The site on this target, a RelE/ParE family toxin from a type II toxin-antitoxin system of the PVC group, posed a problem of mixed chemistry. Hydrophobic helical side chains lay among charged ones and beside a strand, so a binder had to cover nonpolar surface while accommodating polar groups.

Target sequence: MKRKITFYETAEGASPVEKFLRKQTVQVRKAVAAGFMHIQNDTNPEHLFRKMTATDGLWEIRIKQGGNIFRLLCFFHGSELIVVASGFQKKTQKTPRQEIKTAEARKKDYFRRQAQ

Starting nanobody: QVQLVESVGGLVQPGDSLRLSCAASGPTSLTKSTAWFRQVPGKEREFVSHINMLDLTNYADSVEGRFTISRDSAKRTVYLQMNTLAPEDTAAYYCAASSIILPRPFYPSNYESWGQGTLVTVSS

Backbone model:
């Protein structure tokens, strides 16, 4: 396994991505898990895991299941740890810009707390 | 450090059921996924069941259909419901936790934290 995926947690230990994913069907969660395993083994197709332009170092994981697209925004901590900061379904009313802002804020919070 | 505390096991008869629990304390970052392993003296630890952070489950072939793993996130507790117990299920049962949300479940080396173990004896 070439790298690990984990979820961003608030200072209180809550994981917004975990909460989002646990609301999805078992089929969606299985598809997400399969995508994560490919990314962890560096065997993913390019479209599954891409760096986002015009962001503060965010990457996007795209999971297709049952005609729906689920998007997870993440960032690297070093070369071997991927931290998933937010998740949303493509058909949500939230704009991609708002999701990017949320993920970037969580990235800043993550590294601030790592620095102590 | 994470502490994992298994419930008391027991002595049961073939066909009986038993429910084990594994309660976690300490950093939540170190308990992203949980597995049960078992060990008969003189043998290597054997994978029994795994539940990941997304509540996806895996089972060893020898227990699938008889054992069920589940999680209560609010209590930070993982359960193993063991139905239709047979003498070959006699072992020390260990819960184990990993900081990896999706580890390869079968290998003990993927788990950083371990409980003390609890003995389940199924009379023959």
């Amino acid at each position: 396994m070439k790298r690990k995926i984990t979820f961003y947690e608030t200072a209180e230990g809550a994981s917004p991505v975990e909460k989002f994913l646990r609301k999805q069907t078992v089929q969606v969660r299985k598809a997400v898990a399969a995508g994560f395993m490919h990314i962890q083994n560096d065997t993913n197709p390019e479209h599954l895991f891409r760096k986002m332009t015009a962001t503060d170092g965010l990457w996007e994981i795209r999971i297709k299941q049952g005609g729906n697209i689920f998007r997870l925004l993440c960032f690297f901590h070093g070369s071997e740890l991927i931290v998933v900061a937010s998740g949303f379904q493509k058909k949500t009313q939230k704009t991609p810009r708002q999701e990017i802002k949320t993920a970037e804020a969580r990235k800043k919070d993550y590294f601030r707390r790592q620095a102590q | 450090q994470v502490q994992l505390v298994e419930s008391v096991g027991g002595l049961v008869q073939p066909g009986d059921s038993l429910r084990l629990s594994c309660a976690a304390s300490g950093p939540t970052s170190l308990t992203k996924s949980t597995a049960w392993f078992r060990q008969v003296p003189g043998k290597e630890r054997e994978f029994v069941s795994h539940i990941n952070m997304l509540d996806l489950t895996n089972y060893a072939d020898s227990v699938e259909g008889r054992f069920t793993i589940s999680r209560d996130s609010a209590k930070r507790t993982v359960y193993l419901q063991m139905n239709t117990l047979a003498p070959e299920d006699t072992a020390a049962y260990y819960c184990a936790a990993s900081s990896i949300i999706l580890p390869r479940p079968f290998y003990p080396s993927n788990y950083e934290s371990w409980g003390q173990g609890t003995l389940v004896t199924v009379s023959s």

All structures and binding effects described here were predicted by computation, not measured. Numbering runs sequentially along each chain. Each mutant was compared with the parent sequence, the best design up to that point.

## Mutant 1: T28S, T31I, I100Y

In CDR1, T28 hydrogen-bonded to target E9 and T31 had no lasting contact; in CDR3, I100 lay against target K4. Together, the mutations were predicted to stabilize the complex greatly, and this became the parent sequence.

Y100 reached both target K4 and Q40, while S28 and I31 made no persistent contact. The nanobody shifted, its K32 leaving target E9 for I5 and T6. The larger aromatic side chain plausibly helped, but no mutation was isolated.

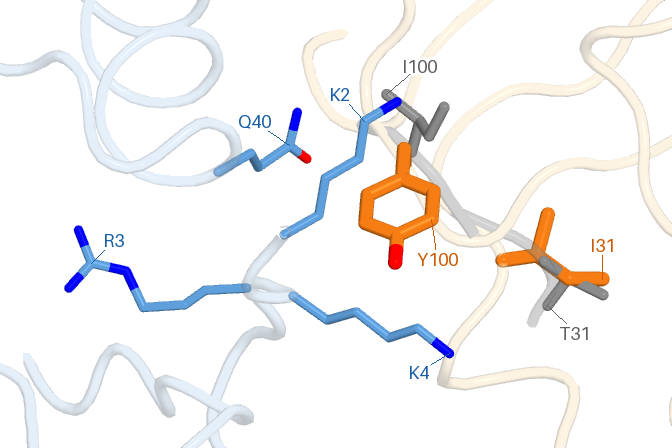
I100Y and T31I near target K4 and Q40, with the old binder overlaid on the new pose (old side chains gray, new orange, target residues blue). Dashes in these pictures mark polar contacts in a single prediction; some don't hold up in repeat predictions, and the text doesn't count them.

## Mutant 2: P103I

P103 in CDR3 rested on target M37. With isoleucine there, computed binding went down sharply. I103 only grazed target M1, and binder K32 returned to target E9. Proline's constrained backbone may have held the loop in a useful shape.

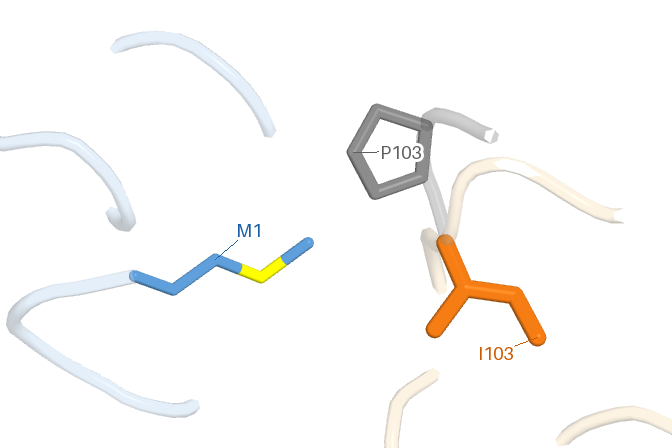
P103I with target M1, the old binder overlaid on the new pose.

## Mutant 3: S29Y, L54V, Y100Q

The backbone of S29 hydrogen-bonded to target T6. L54 in CDR2 touched target V32 and A33 and made a backbone hydrogen bond to R29, while Y100 met target K4 and Q40. The combination was predicted to weaken binding severely. No reliable arrangement of the complex emerged, leaving the cause unresolved.

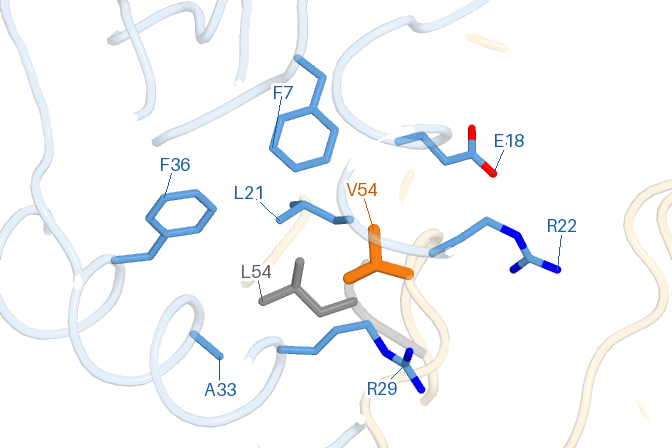
L54V near target F7, L21, R29 and A33.

## Mutant 4: Y100S

Y100, which spanned target K4 and Q40, was changed alone. Serine was predicted to diminish binding greatly. It touched only target M1, suggesting that a small hydroxyl-bearing side chain could not replace the ring's broad surface.

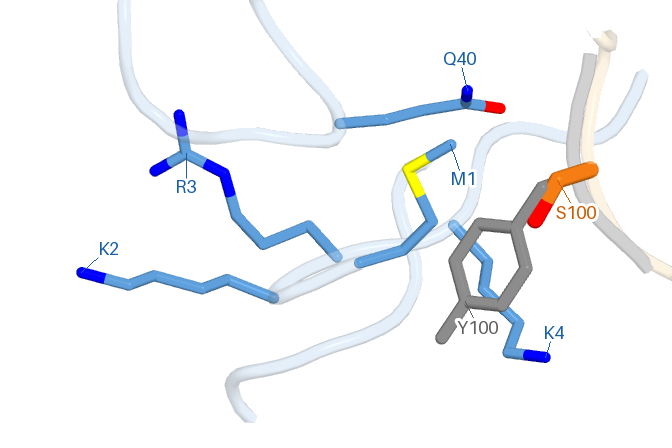
Y100S near target M1, K4 and Q40.

## Mutant 5: P103L

Leucine replaced the proline that leaned on target M37. Computed binding fell, though less than with isoleucine. L103 reached target A33, A34 and M37, but binder I101 lost M37. Extra hydrophobic contact apparently did not make up for proline's shaping of the loop.

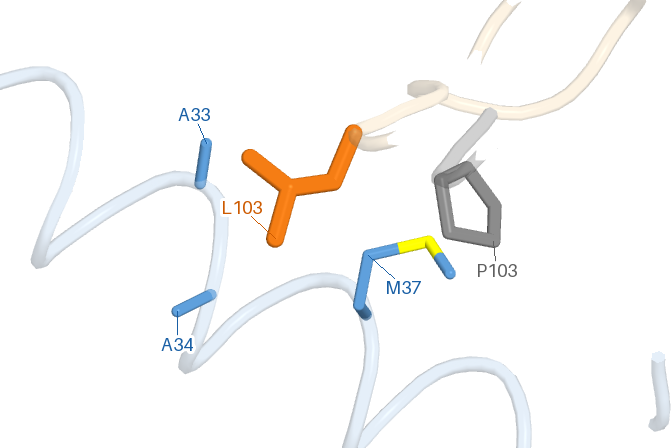
P103L near target A33, A34 and M37.

## Mutant 6: M53V, L56F, L102V

In CDR2, M53 touched target F7 and L56 lay along target R29 and K30; L102 in CDR3 brushed target M37. These mutations were predicted to destabilize the complex strongly.

The nanobody moved. V53 kept target F7, added E18 and made a backbone hydrogen bond to R22; F56 traded target R29 for A33; V102 had no lasting contact. The new contacts did not explain the loss.

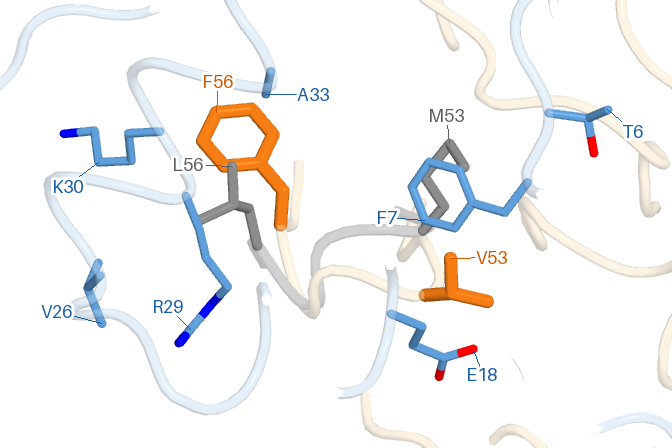
L56F and M53V near target F7, E18, R29, K30 and A33.

## Mutant 7: L56E

Glutamate replaced the leucine lying against the positively charged target residues R29 and K30. A large drop in binding was predicted, and the complex could not be modelled with confidence. Despite the chance of a salt bridge, the position probably needed nonpolar contact with the hydrocarbon stems of those side chains.

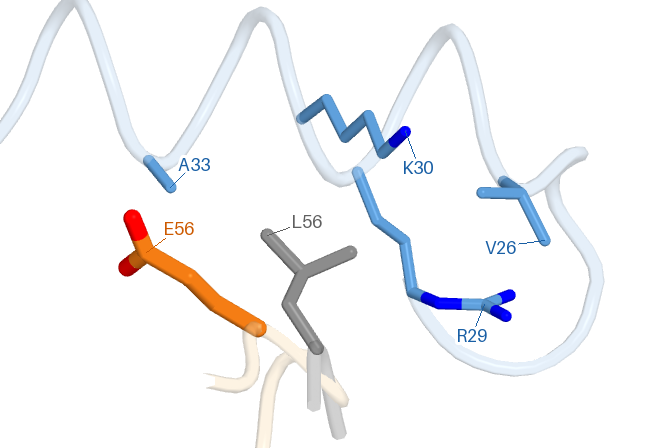
L56E near target R29 and K30.

## Mutant 8: L30W, L54I, P103M

L30 in CDR1 had no persistent contact, L54 met target R29, V32 and A33, and P103 touched target M37. Computed binding went down steeply.

In a shifted complex, W30 skimmed target E9, I54 moved to target F7 and L21 while keeping its bond to R29, and M103 covered target A33, F36 and M37. Losing proline may again have mattered, but the effects could not be separated.

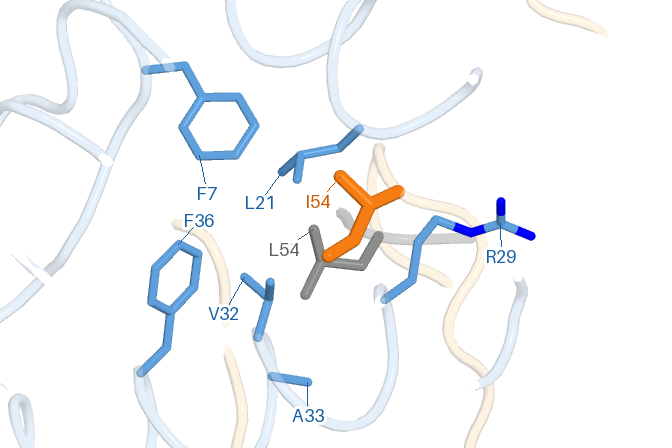
L54I near target F7, L21, R29, V32 and A33.

## Mutant 9: I101L

I101 in CDR3 touched target F36 and M37, and its backbone hydrogen-bonded to Q40. Its isomer leucine was predicted to weaken binding greatly. L101 retained only target F36. Isoleucine's branch close to the backbone probably gave a fit that equal hydrophobicity could not reproduce.

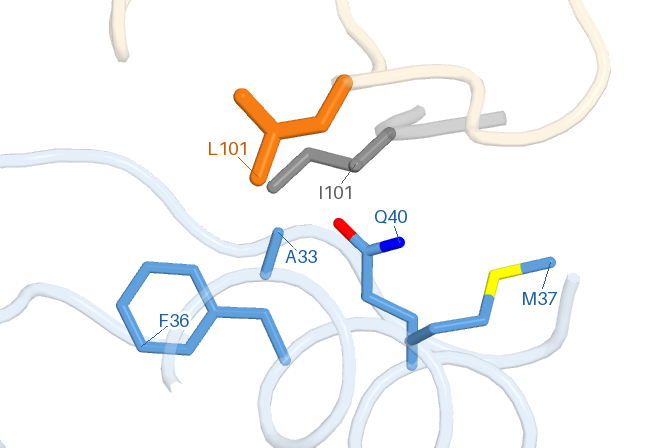
I101L near target F36, M37 and Q40.

## Mutant 10: S29Y, K32I, T34M

Within CDR1, S29 and K32 hydrogen-bonded to target T6, K32 also lay against target I5 and T6, and T34 had no regular partner. The mutations were predicted to destabilize the complex severely. No trustworthy binding geometry was found. S29Y was shared with mutant 3, but was never tested alone.

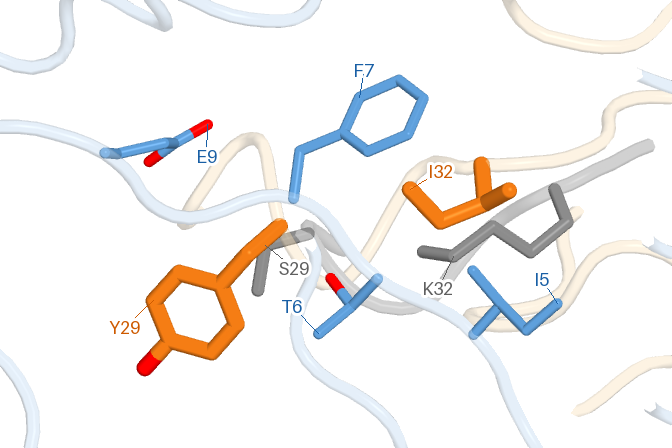
S29Y and K32I near target I5, T6, F7 and E9.

## Mutant 11: L54F, Y100P, P103L

L54 contacted target R29, V32 and A33, Y100 target K4 and Q40, and P103 target M37. Computed binding dropped sharply, and the nanobody's placement became uncertain. Both CDR3 positions had been sensitive to single mutations, so the phenylalanine could not be judged separately.

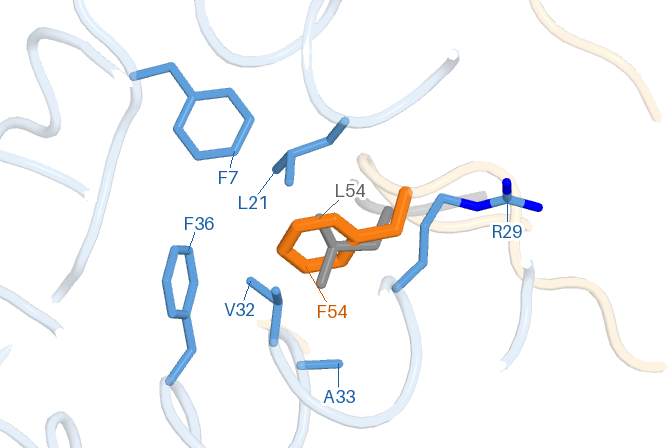
L54F near target R29, V32, A33 and F36.

## Mutant 12: K32N

K32 lay along target I5 and T6 and hydrogen-bonded to T6. Asparagine was predicted to boost binding greatly, and this mutant became the parent sequence.

N32 hydrogen-bonded to the backbone of target I5. Binder L30 now reached target K4 and T6, and binder M53 reached target I5. A short, neutral amide probably suited the strand's backbone and left room for its hydrophobic neighbors to close in.

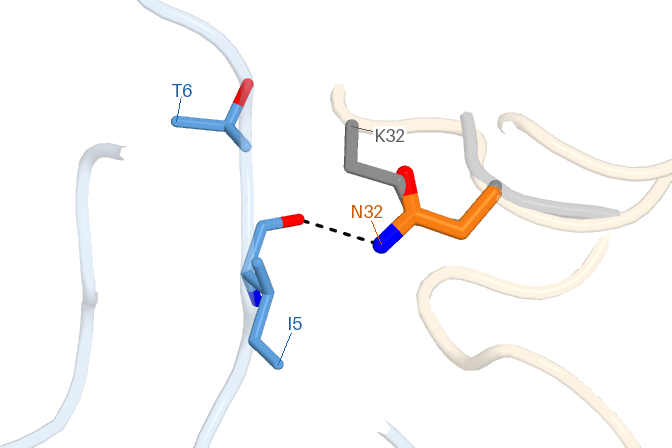
K32N near target I5 and T6.

## Mutant 13: L30W, N32M, Y100H

L30 touched target K4 and T6, N32 bonded to the target I5 backbone, and Y100 now met target M1, K4 and Q40. The mutations were predicted to diminish binding.

H100 kept tyrosine's partners and added a hydrogen bond to the target R3 backbone. W30 exchanged target T6 for L81, M32 turned to target F7 and F36, and binder M53 lost target I5, T6 and F36. Methionine's inability to replace the amide's hydrogen bond may have contributed.

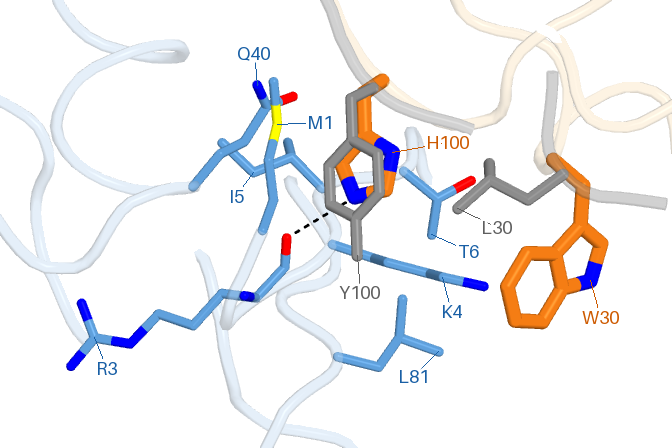
Y100H and L30W near target M1, R3, K4, Q40 and L81.

## Mutant 14: L30F, L54Y, I101F

L30 rested on target K4 and T6, L54 sat among target L21, R29, V32, A33 and F36, and I101 met target F36, M37 and Q40. With aromatics at these positions, computed binding went far down.

The nanobody shifted, carrying F30 toward target F7, E9 and E18. Y54 lost target L21 and V32, while F101 bonded to the target I5 backbone instead of Q40, and binder N32 lost its bond to I5. The rings may have been too bulky together.

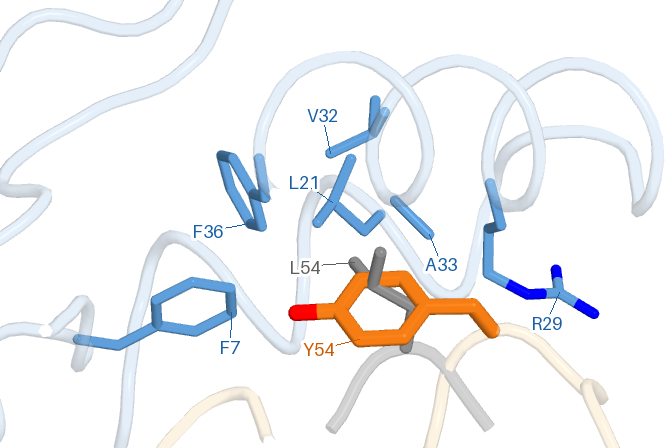
L54Y near target L21, R29, V32, A33 and F36.

## Mutant 15: L30I

Isoleucine replaced the leucine against target K4 and T6. Predicted binding was essentially unchanged, and the parent sequence was retained. I30 kept both contacts and added target L81, while binder S99 lost a hydrogen bond to target K4. This position seemed to tolerate either branching pattern.

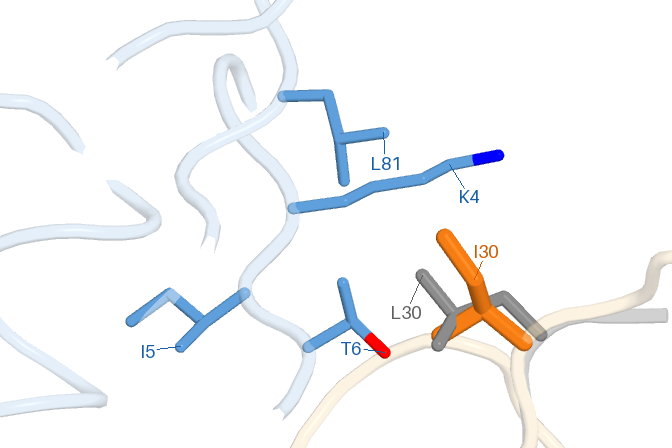
L30I near target K4, T6 and L81.

## Mutant 16: L56A

L56, alongside target R29 and K30, was shortened to alanine. This was predicted to weaken binding substantially. A56 made no sustained contact, and binder M53 lost target I5. Together with the glutamate mutant, this suggested a need for both nonpolar character and reach.

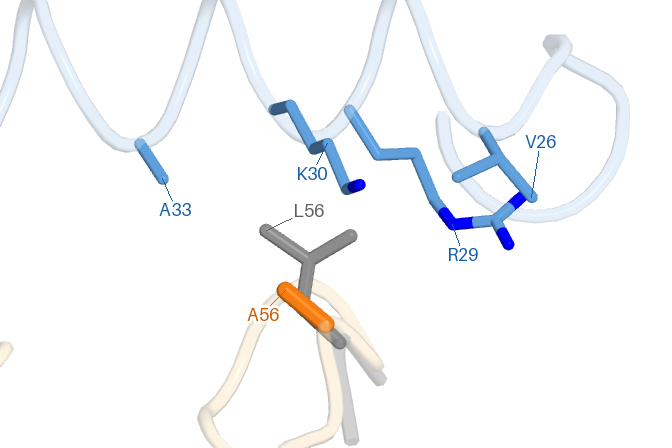
L56A near target R29 and K30.

## The final sequence and its site

Mutant 12 was the best overall, carrying T28S, T31I, K32N and I100Y. Its interface was confidently modelled, and its predicted binding was far stronger than the starting nanobody's.

Final sequence: QVQLVESVGGLVQPGDSLRLSCAASGPSSLINSTAWFRQVPGKEREFVSHINMLDLTNYADSVEGRFTISRDSAKRTVYLQMNTLAPEDTAAYYCAASSYILPRPFYPSNYESWGQGTLVTVSS

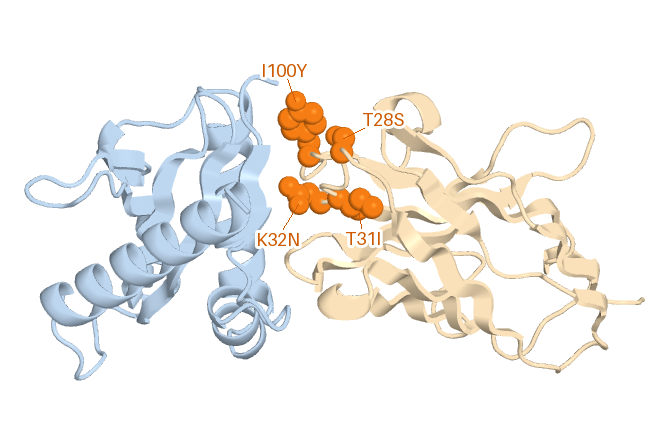
The final complex, with the target pale blue, the binder pale orange and side chains that differ from the start as orange spheres.

Along the target strand, the predictions favored a short amide at binder position 32 for the I5 backbone, leucine or isoleucine at 30, and a broad ring such as tyrosine at 100, spanning target K4 and Q40. Against the helices, they favored I101 on target F36 and M37, P103 on M37, and L56 along target R29 and K30.

Binder M53 and L54 covered the hydrophobic patch around target F7, L21 and F36, though neither was mutated alone. Salt bridges from binder D55 to target R22 and from framework R71 to target E18 were present but untested.

The predictions argued against a small or acidic residue at 56, serine at 100, leucine at 101, replacing P103, and adding several bulky rings at once. More contact was not enough: the favored side chains matched the site in shape and length.